Engineer: The target is a bacterial DUF1064 domain-containing protein: MKTPLRPRHKFHAKPTVNDGIRFASKKEAARYETLKLLQTAGEVLFFLRQTRFHLPGGTSWACDFLVFWADDHVSVEDVKGMRTEAFKRAKKQVEALYPIEIEEL

The starting nanobody is: EVQLVESGGGLVQPGGSLTLSCAASGFTFSRYLMAWYRQAPGKKRELVAYITTSGIAVYMKSVKGRFTISRDNAKNSVYLQMNSLRAEDTAVYYCAALGPGGPYDYWGQGTLVTVSS

Co-folded model of the target and the binder:
């Protein structure tokens, strides 16, 4: 039995819903569809959504997609249009603590 | 600058054939899954076929056995051979590159295929 998710906002453009998942933007939803195709095709082994990176002081930051590619690289993707000061701080902390580079899409 | 330029569209009678080409530049072509999509008037854009970086081709049911996708990494090009064309194949055909490690699906501007008597 599939339970549909409720829209986030009744006054804004409808959220994009793919596979029962609400996405905050069309760009994020489009990347999700691309990653699904790449996984089906064997180019991506698997990917995770909204993966948290734990930071000092009990805080965390979540990427939009953590992608495991068939050629053995891993990408941390953030599909956002805006670089807030909070984001800049989180990016610095994540990249200092984890052996990854955040890809801003 | 990334470019995908489709060509080869046109008017053809039912049962006829066309070859579409897509010339790519501005990225490492061999690292991208290449795909053809199409969009008929009033319909959603749909996947037609794709070809992996290793050359494995996969087709949607509606075109399997009639269409052949291929790639030439030396020429940075992907092709769609369309045989036994039907009126339902009438659409704008788009080349797409779907890739690793960064941006972004890249899309061409499309080429029109019209199948009509």
């Amino acid at each position: 039995m599939k339970t549909p998710l409720r829209p986030r906002h009744k006054f804004h453009a409808k959220p994009t819903v793919n596979d029962g998942i609400r996405f905050a933007s069309k760009k994020e939803a489009a990347r999700y569809e691309t990653l699904k195709l790449l996984q089906t095709a064997g180019e991506v082994l698997f990917f995770l959504r909204q993966t948290r990176f734990h930071l000092p002081g009990g805080t965390s930051w979540a990427c939009d997609f953590l992608v495991f590619w068939a050629d053995d690289h891993v990408s941390v993707e953030d599909v956002k249009g805006m670089r807030t000061e909070a984001f800049k701080r989180a990016k610095k902390q994540v990249e200092a603590l984890y052996p990854i580079e955040i890809e801003e899409l | 600058e990334v470019q995908l330029v489709e060509s080869g569209g046109g008017l053809v009678q039912p049962g006829g054939s066309l070859t579409l080409s897509c010339a790519a530049s501005g990225f490492t072509f061999s690292r991208y899954l290449m795909a053809w999509y199409r969009q008929a008037p009033g319909k959603k854009r749909e996947l037609v076929a794709y070809i992996t970086t290793s050359g494995i081709a996969v087709y949607m049911k509606s075109v399997k056995g009639r269409f052949t996708i291929s790639r030439d990494n030396a020429k940075n090009s992907v092709y769609l051979q369309m045989n036994s064309l039907r009126a339902e194949d009438t659409a704008v055909y788009y080349c797409a590159a779907l890739g690793p490690g960064g941006p972004y699906d890249y899309w061409g501007q499309g080429t029109l295929v019209t199948v009509s008597s």

Analyst: All structures and outcomes here come from computational prediction, and none is measured.

Engineer: The first design has arginine in place of Pro100 and serine in place of Tyr104, both in the binder's CDR3 loop. The proline rests against target Trp69, and the tyrosine against target Leu105. What happens?

Analyst: It is predicted to bind better, and both mutations carry forward. Arg100 lies against the target's Trp69 and His73 and forms a salt bridge with its Asp71, while Ser104 hydrogen-bonds to target Arg31. Arginine's long chain and charged tip plausibly suit aromatic rings beside an acid, though either mutation could supply the gain.

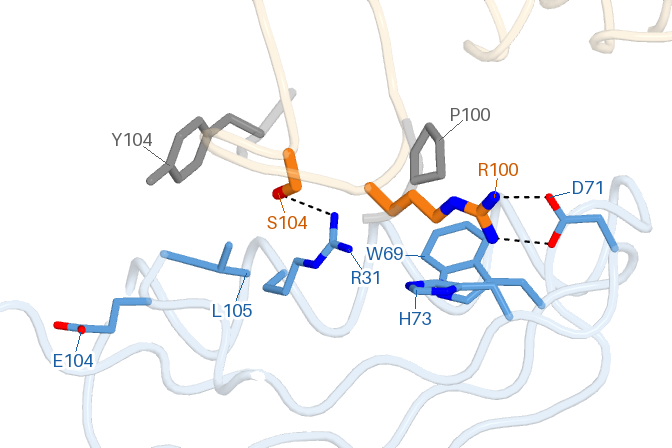
Arginine in place of Pro100 and serine in place of Tyr104, old side chains gray and new ones orange, with target Arg31, Trp69, Asp71, His73 and Leu105 in blue. Each close-up shows one of several predicted models, with close polar atoms joined by dashes; the text counts only contacts that most of the models share.

Engineer: What about arginine in place of Thr53, in CDR2, with asparagine in place of Arg100? The threonine hydrogen-bonds to target Glu43, partly through backbone.

Analyst: Affinity is expected to fall sharply against the best design so far. No reliable binding arrangement emerges, so I can only infer that disturbing the links to two target acids, Glu43 and Asp71, is costly.

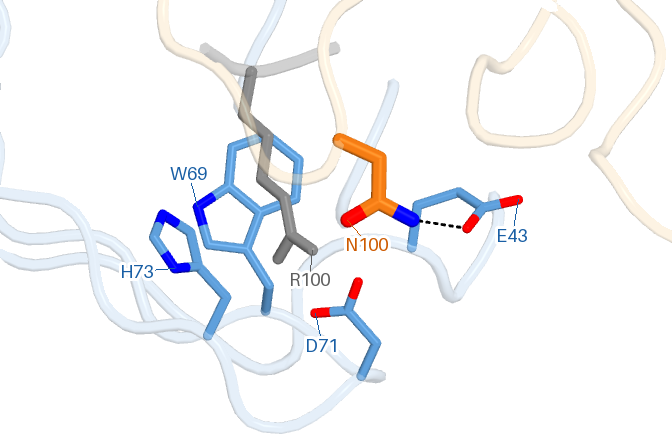
Asparagine in place of Arg100, with target Glu43, Trp69, Asp71 and His73.

Engineer: Suppose we put lysine in place of Arg100 and tyrosine in place of Gly99, which has a backbone hydrogen bond to target Arg31.

Analyst: That design is predicted to bind far worse, and its placement is uncertain. Keeping the positive charge is not enough here. Tyrosine may crowd the loop, or lysine may be a poor substitute for arginine's flat tip.

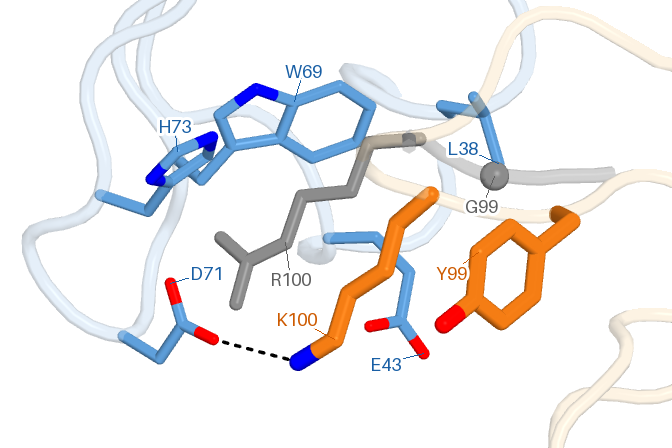
Lysine in place of Arg100 and tyrosine in place of Gly99, with target Leu38, Trp69, Asp71 and His73.

Engineer: And arginine in place of Gly101, with leucine in place of Ser104? The glycine grazes target Glu103, and the serine bonds to target Arg31.

Analyst: The pair is expected to reduce affinity. Arg101 still only grazes Glu103, despite their opposite charges. Leu104 finds no lasting partner, and binder Leu33 loses contact with target Glu43. Removing serine's hydrogen bond may contribute.

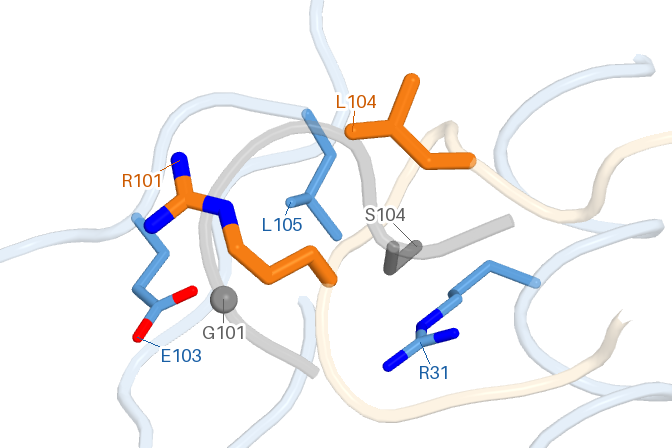
Leucine in place of Ser104 and arginine in place of Gly101, with target Arg31, Glu103 and Leu105.

Engineer: Asp105, in CDR3, forms a salt bridge with target Arg31 and a hydrogen bond with target Thr34. How does phenylalanine in place of Asp105 fare alongside leucine in place of Gly101?

Analyst: It is predicted to bind much worse. Phe105 leans on Thr34, but its ring can make neither polar interaction, a likely cost. Leu101 hardly reaches target Glu103.

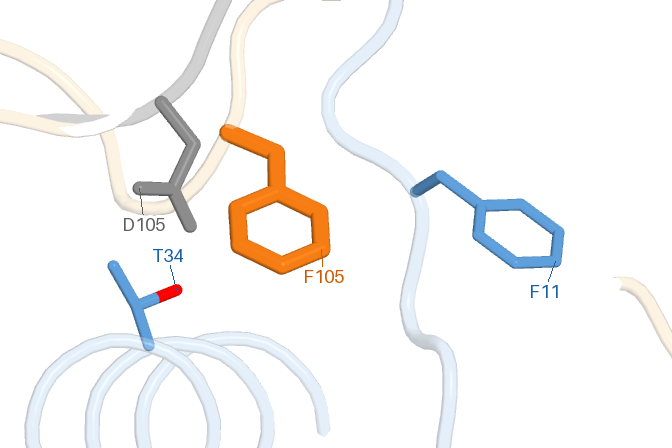
Phenylalanine in place of Asp105, with target Phe11 and Thr34 and the old binder laid onto the new pose.

Engineer: Take alanine in place of Thr53 and lysine in place of Asp105. These change the partners of target Glu43 and Arg31, respectively.

Analyst: They are expected to reduce affinity greatly. The modelled complex is too uncertain to show contacts, but alanine lacks threonine's hydroxyl, and lysine would bring a positive charge toward the positive Arg31.

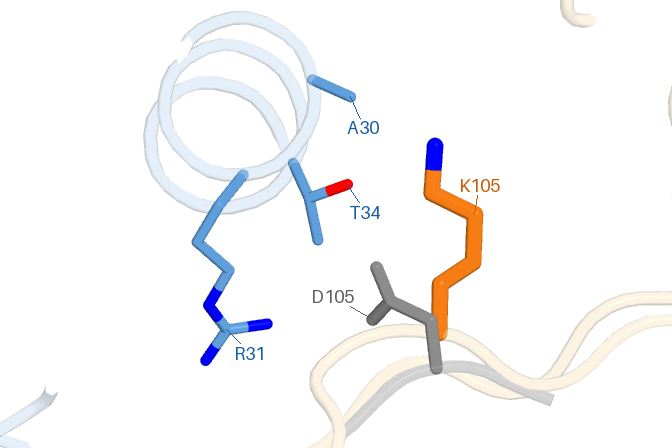
Lysine in place of Asp105, laid onto the earlier design's pose, with target Ala30, Arg31 and Thr34.

Engineer: What of glycine in place of Arg100 and leucine in place of Asp105, the residues that pair with target Asp71 and Arg31?

Analyst: Predicted binding is far worse. Gly100 only brushes target Trp69, and Leu105 only brushes target Thr34. The binder's own Arg31 picks up a salt bridge with target Asp71, apparently too little to make up for those lost.

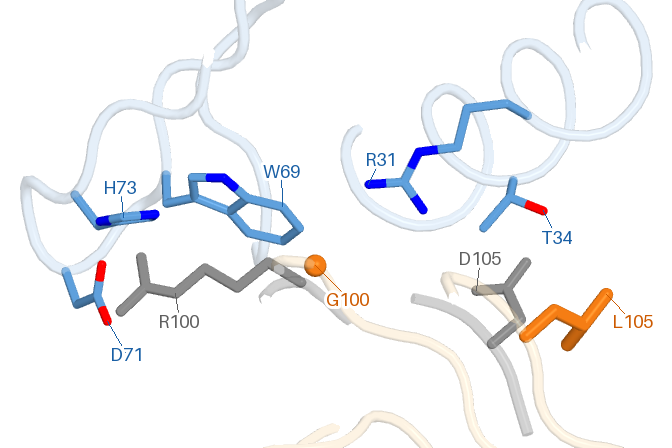
Glycine in place of Arg100 and leucine in place of Asp105, with target Arg31, Thr34, Trp69, Asp71 and His73.

Engineer: At the same salt-bridging positions, how about serine in place of Arg100 and tyrosine in place of Asp105?

Analyst: This too is predicted to bind far worse. Ser100 touches target Trp69 and hydrogen-bonds to target His73, and binder Gly101 gains a backbone hydrogen bond to target Glu103, but Tyr105 has no stable contact. The new hydrogen bonds seem unable to replace the charge pairs.

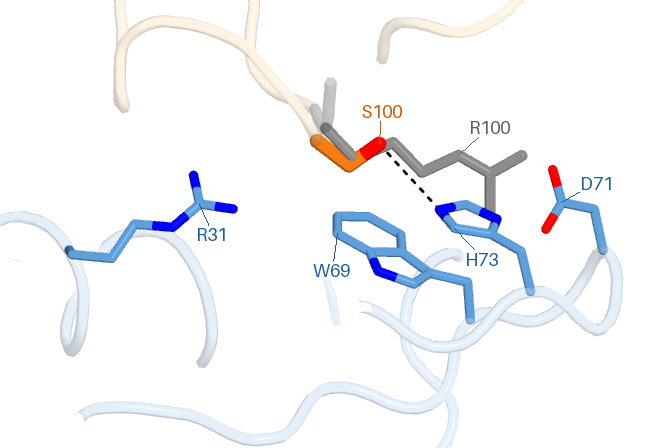
Serine in place of Arg100, with target Arg31, Trp69, Asp71 and His73.

Engineer: Consider glutamate in place of Gly99 and phenylalanine in place of Gly101. The first glycine bonds to target Arg31, and the second skims target Glu103.

Analyst: A large reduction in affinity is expected, with no dependable picture of the complex. Glycine permits tight turns and close approaches, so larger residues may distort CDR3.

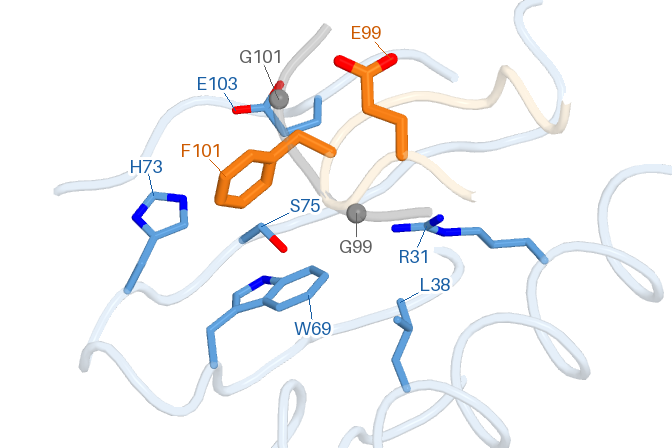
Phenylalanine in place of Gly101 and glutamate in place of Gly99, with target Arg31, Leu38, Trp69 and Glu103.

Engineer: In CDR1, Leu33 sits against target Leu38 and Glu43. In CDR2, Tyr50 covers target Leu37 and Ala41. What comes of isoleucine in place of Leu33 and tryptophan in place of Tyr50?

Analyst: The design is predicted to bind much worse and cannot be placed with confidence. Both mutations keep the general chemistry, which suggests that shape matters: isoleucine branches nearer the backbone, and tryptophan is bulkier.

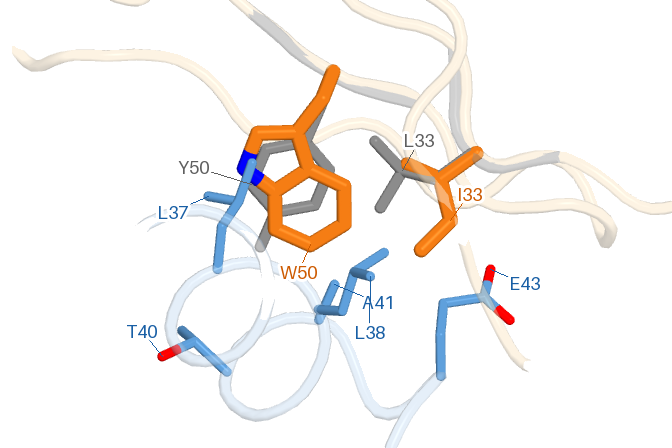
Tryptophan in place of Tyr50 and isoleucine in place of Leu33, laid onto the earlier design's pose, with target Leu37, Leu38, Ala41 and Glu43.

Engineer: Next is threonine in place of Val58, a CDR2 residue without a regular target partner, plus valine in place of Arg100, which pairs with target Asp71.

Analyst: These are expected to reduce affinity. Thr58 stays unengaged, and Val100 meets target Glu43 and Trp69 but cannot form a salt bridge. Binder Leu33 also loses target Glu43, and binder Gly99 its bond to target Arg31, so the cost may extend beyond the mutated sites.

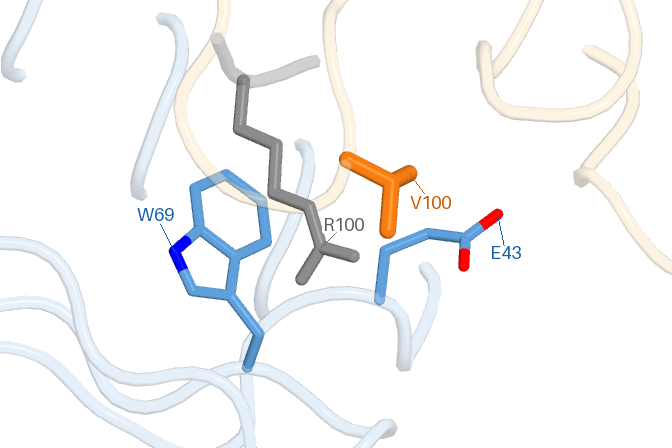
Valine in place of Arg100, with target Glu43 and Trp69 and the old binder laid onto the new pose.

Engineer: How about arginine in place of Tyr50, over target Leu37 and Ala41, and glycine in place of Asp105, which holds target Arg31 and Thr34?

Analyst: That is predicted to bind far worse, with no trustworthy arrangement to inspect. Arginine would put a charge on a nonpolar patch and glycine removes the acid, so either could be responsible.

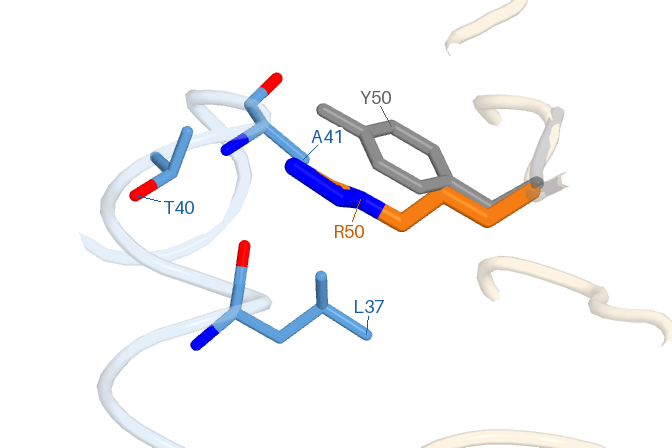
Arginine in place of Tyr50, laid onto the earlier design's pose, with target Leu37, Thr40 and Ala41.

Engineer: What about proline in place of Ser54 and serine in place of Gly102? Ser54, in CDR2, has no consistent contact, and Gly102, in CDR3, just brushes target Leu105.

Analyst: The pair is expected to enhance affinity, making this the best design so far, and both stay. Pro54 only grazes target Glu43 and Ser102 has no lasting partner, so the contacts do not explain the gain.

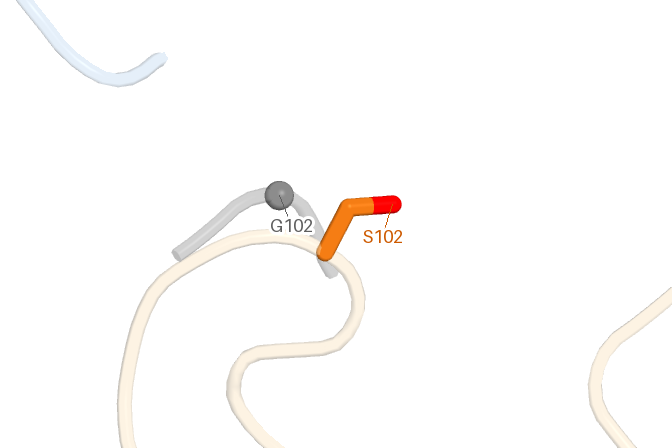
Serine in place of Gly102, with no target residue close enough to draw.

Engineer: From there, take histidine in place of Pro54, beside target Glu43, and tyrosine in place of Asp105, still bonded to target Arg31 and Thr34.

Analyst: This design is predicted to bind worse. His54 does not engage the target, and Tyr105 merely skims its Ala30 and Thr34. Losing aspartate's polar bonds is a likely cause, though removing the proline may also count.

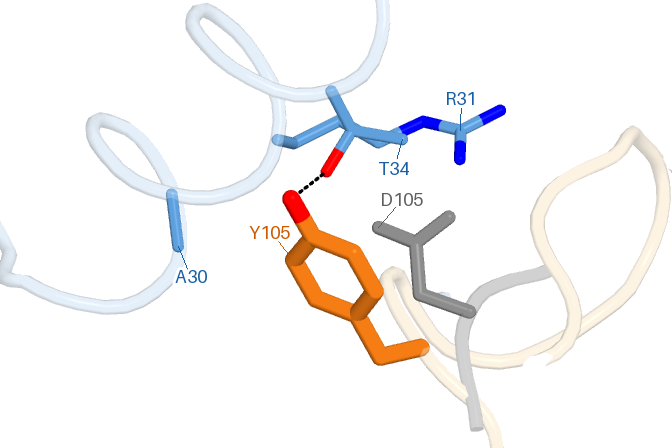
Tyrosine in place of Asp105, with target Ala30, Arg31 and Thr34.

Engineer: And phenylalanine in place of Arg100 with proline in place of Asp105, replacing the partners of target Asp71 and Arg31?

Analyst: Reduced affinity is expected. The binder shifts, with Phe100 against target Trp69, Ser75 and Glu103, and Pro105 scarcely reaching target Thr34. Binder Ser104 loses the contact it has by now with target Leu105. Aromatic packing apparently does not repay the missing salt bridges.

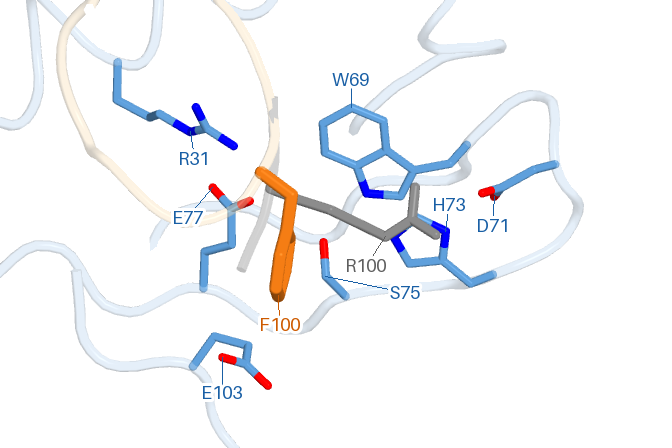
Phenylalanine in place of Arg100, with target Trp69, Asp71, His73, Ser75 and Glu103.

Engineer: What if those charge-paired sites get threonine in place of Arg100 and leucine in place of Asp105?

Analyst: Then the nanobody is predicted to bind far worse, and its position is unresolved. Neither side chain is charged, so lost salt bridges are again a plausible reason.

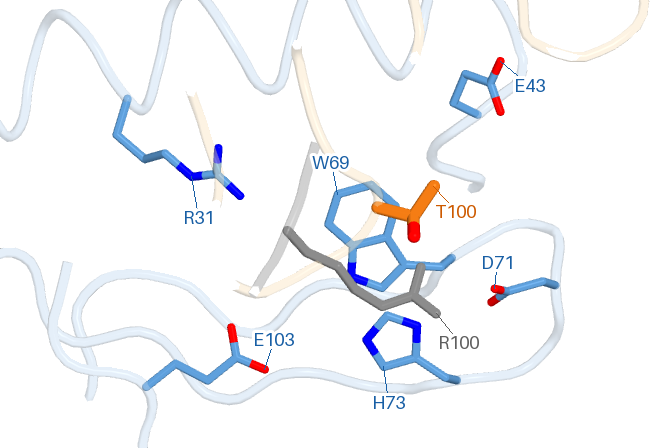
Threonine in place of Arg100, with target Arg31, Trp69, Asp71 and His73.

Engineer: How do serine in place of Val58 and phenylalanine in place of Leu98 fare? The valine has no regular partner, and the leucine, in CDR3, currently rests on target Thr34.

Analyst: The design is predicted to bind better, and both mutations carry forward. Phe98 spans target Thr34, Leu37 and Leu38, and binder Thr52 gains contact with target Ala41, while Ser58 remains unengaged. The larger ring may cover this helical face more fully, though its effect is not separated from the serine's.

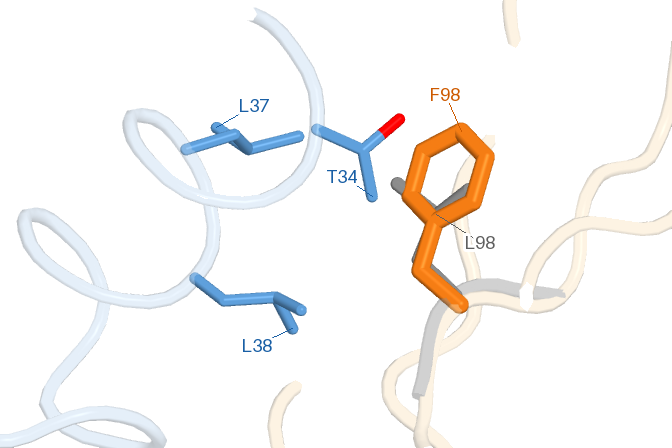
Phenylalanine in place of Leu98, with target Thr34, Leu37 and Leu38.

Engineer: What about tyrosine in place of Arg100 and asparagine in place of Asp105? The old residues still pair with target Asp71 and Arg31.

Analyst: The mutations are expected to reduce affinity. Tyr100 contacts the target's Trp69 and His73 and hydrogen-bonds to its Asp71, while Asn105 hydrogen-bonds to its Arg31 and Thr34. The partners survive but the salt bridges do not, suggesting that charge itself matters at one or both sites.

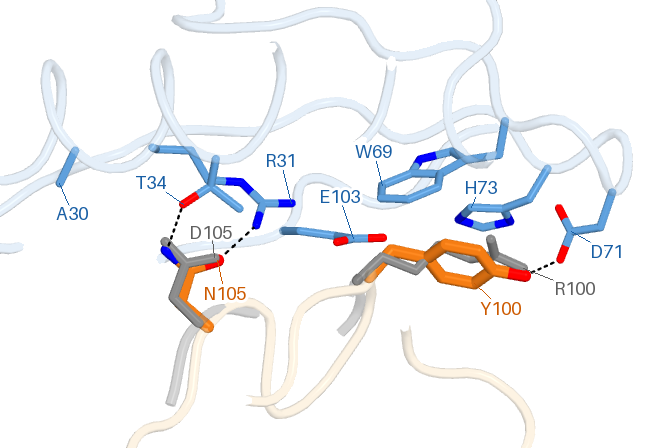
Tyrosine in place of Arg100 and asparagine in place of Asp105, with target Arg31, Thr34, Trp69, Asp71 and His73.

Engineer: Which design is best overall?

Analyst: The one that gains Pro54, Ser58, Phe98, Arg100, Ser102 and Ser104, which is predicted to bind far better than the start. Its sequence is: EVQLVESGGGLVQPGGSLTLSCAASGFTFSRYLMAWYRQAPGKKRELVAYITTPGIASYMKSVKGRFTISRDNAKNSVYLQMNSLRAEDTAVYYCAAFGRGSPSDYWGQGTLVTVSS

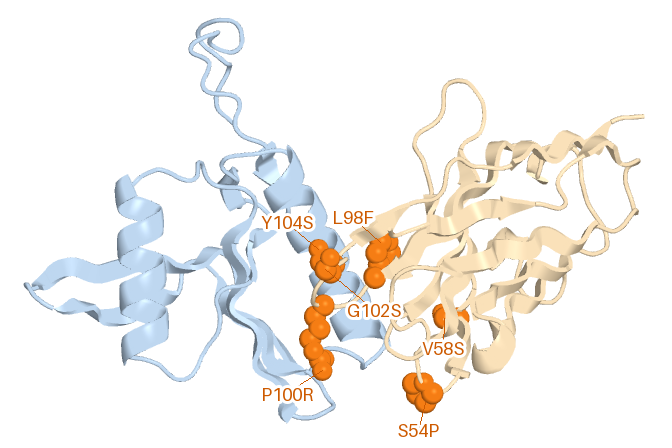
The whole final complex, target pale blue and binder pale orange, with side chains that differ from the start as orange spheres.

Engineer: So what does this target want from a binder?

Analyst: The predictions favor two opposite charges in CDR3: Arg100 against the target's Trp69, His73 and Asp71, and Asp105 against its Arg31 and Thr34. They also favor nonpolar cover for the target's helical Leu37, Leu38 and Ala41, supplied by binder Leu33, Tyr50, Thr52, Phe98 and framework Leu47. Binder Thr53 hydrogen-bonds to target Glu43, Gly99 makes a backbone bond to target Arg31, and the small Ser104 rests on target Leu105.

The predictions disfavor designs that remove either charge, put bulky residues at binder Gly99 or Gly101, replace its Thr53, or reshape its Leu33 and Tyr50. Because every mutation comes with a second one, each preference for a single position remains an inference.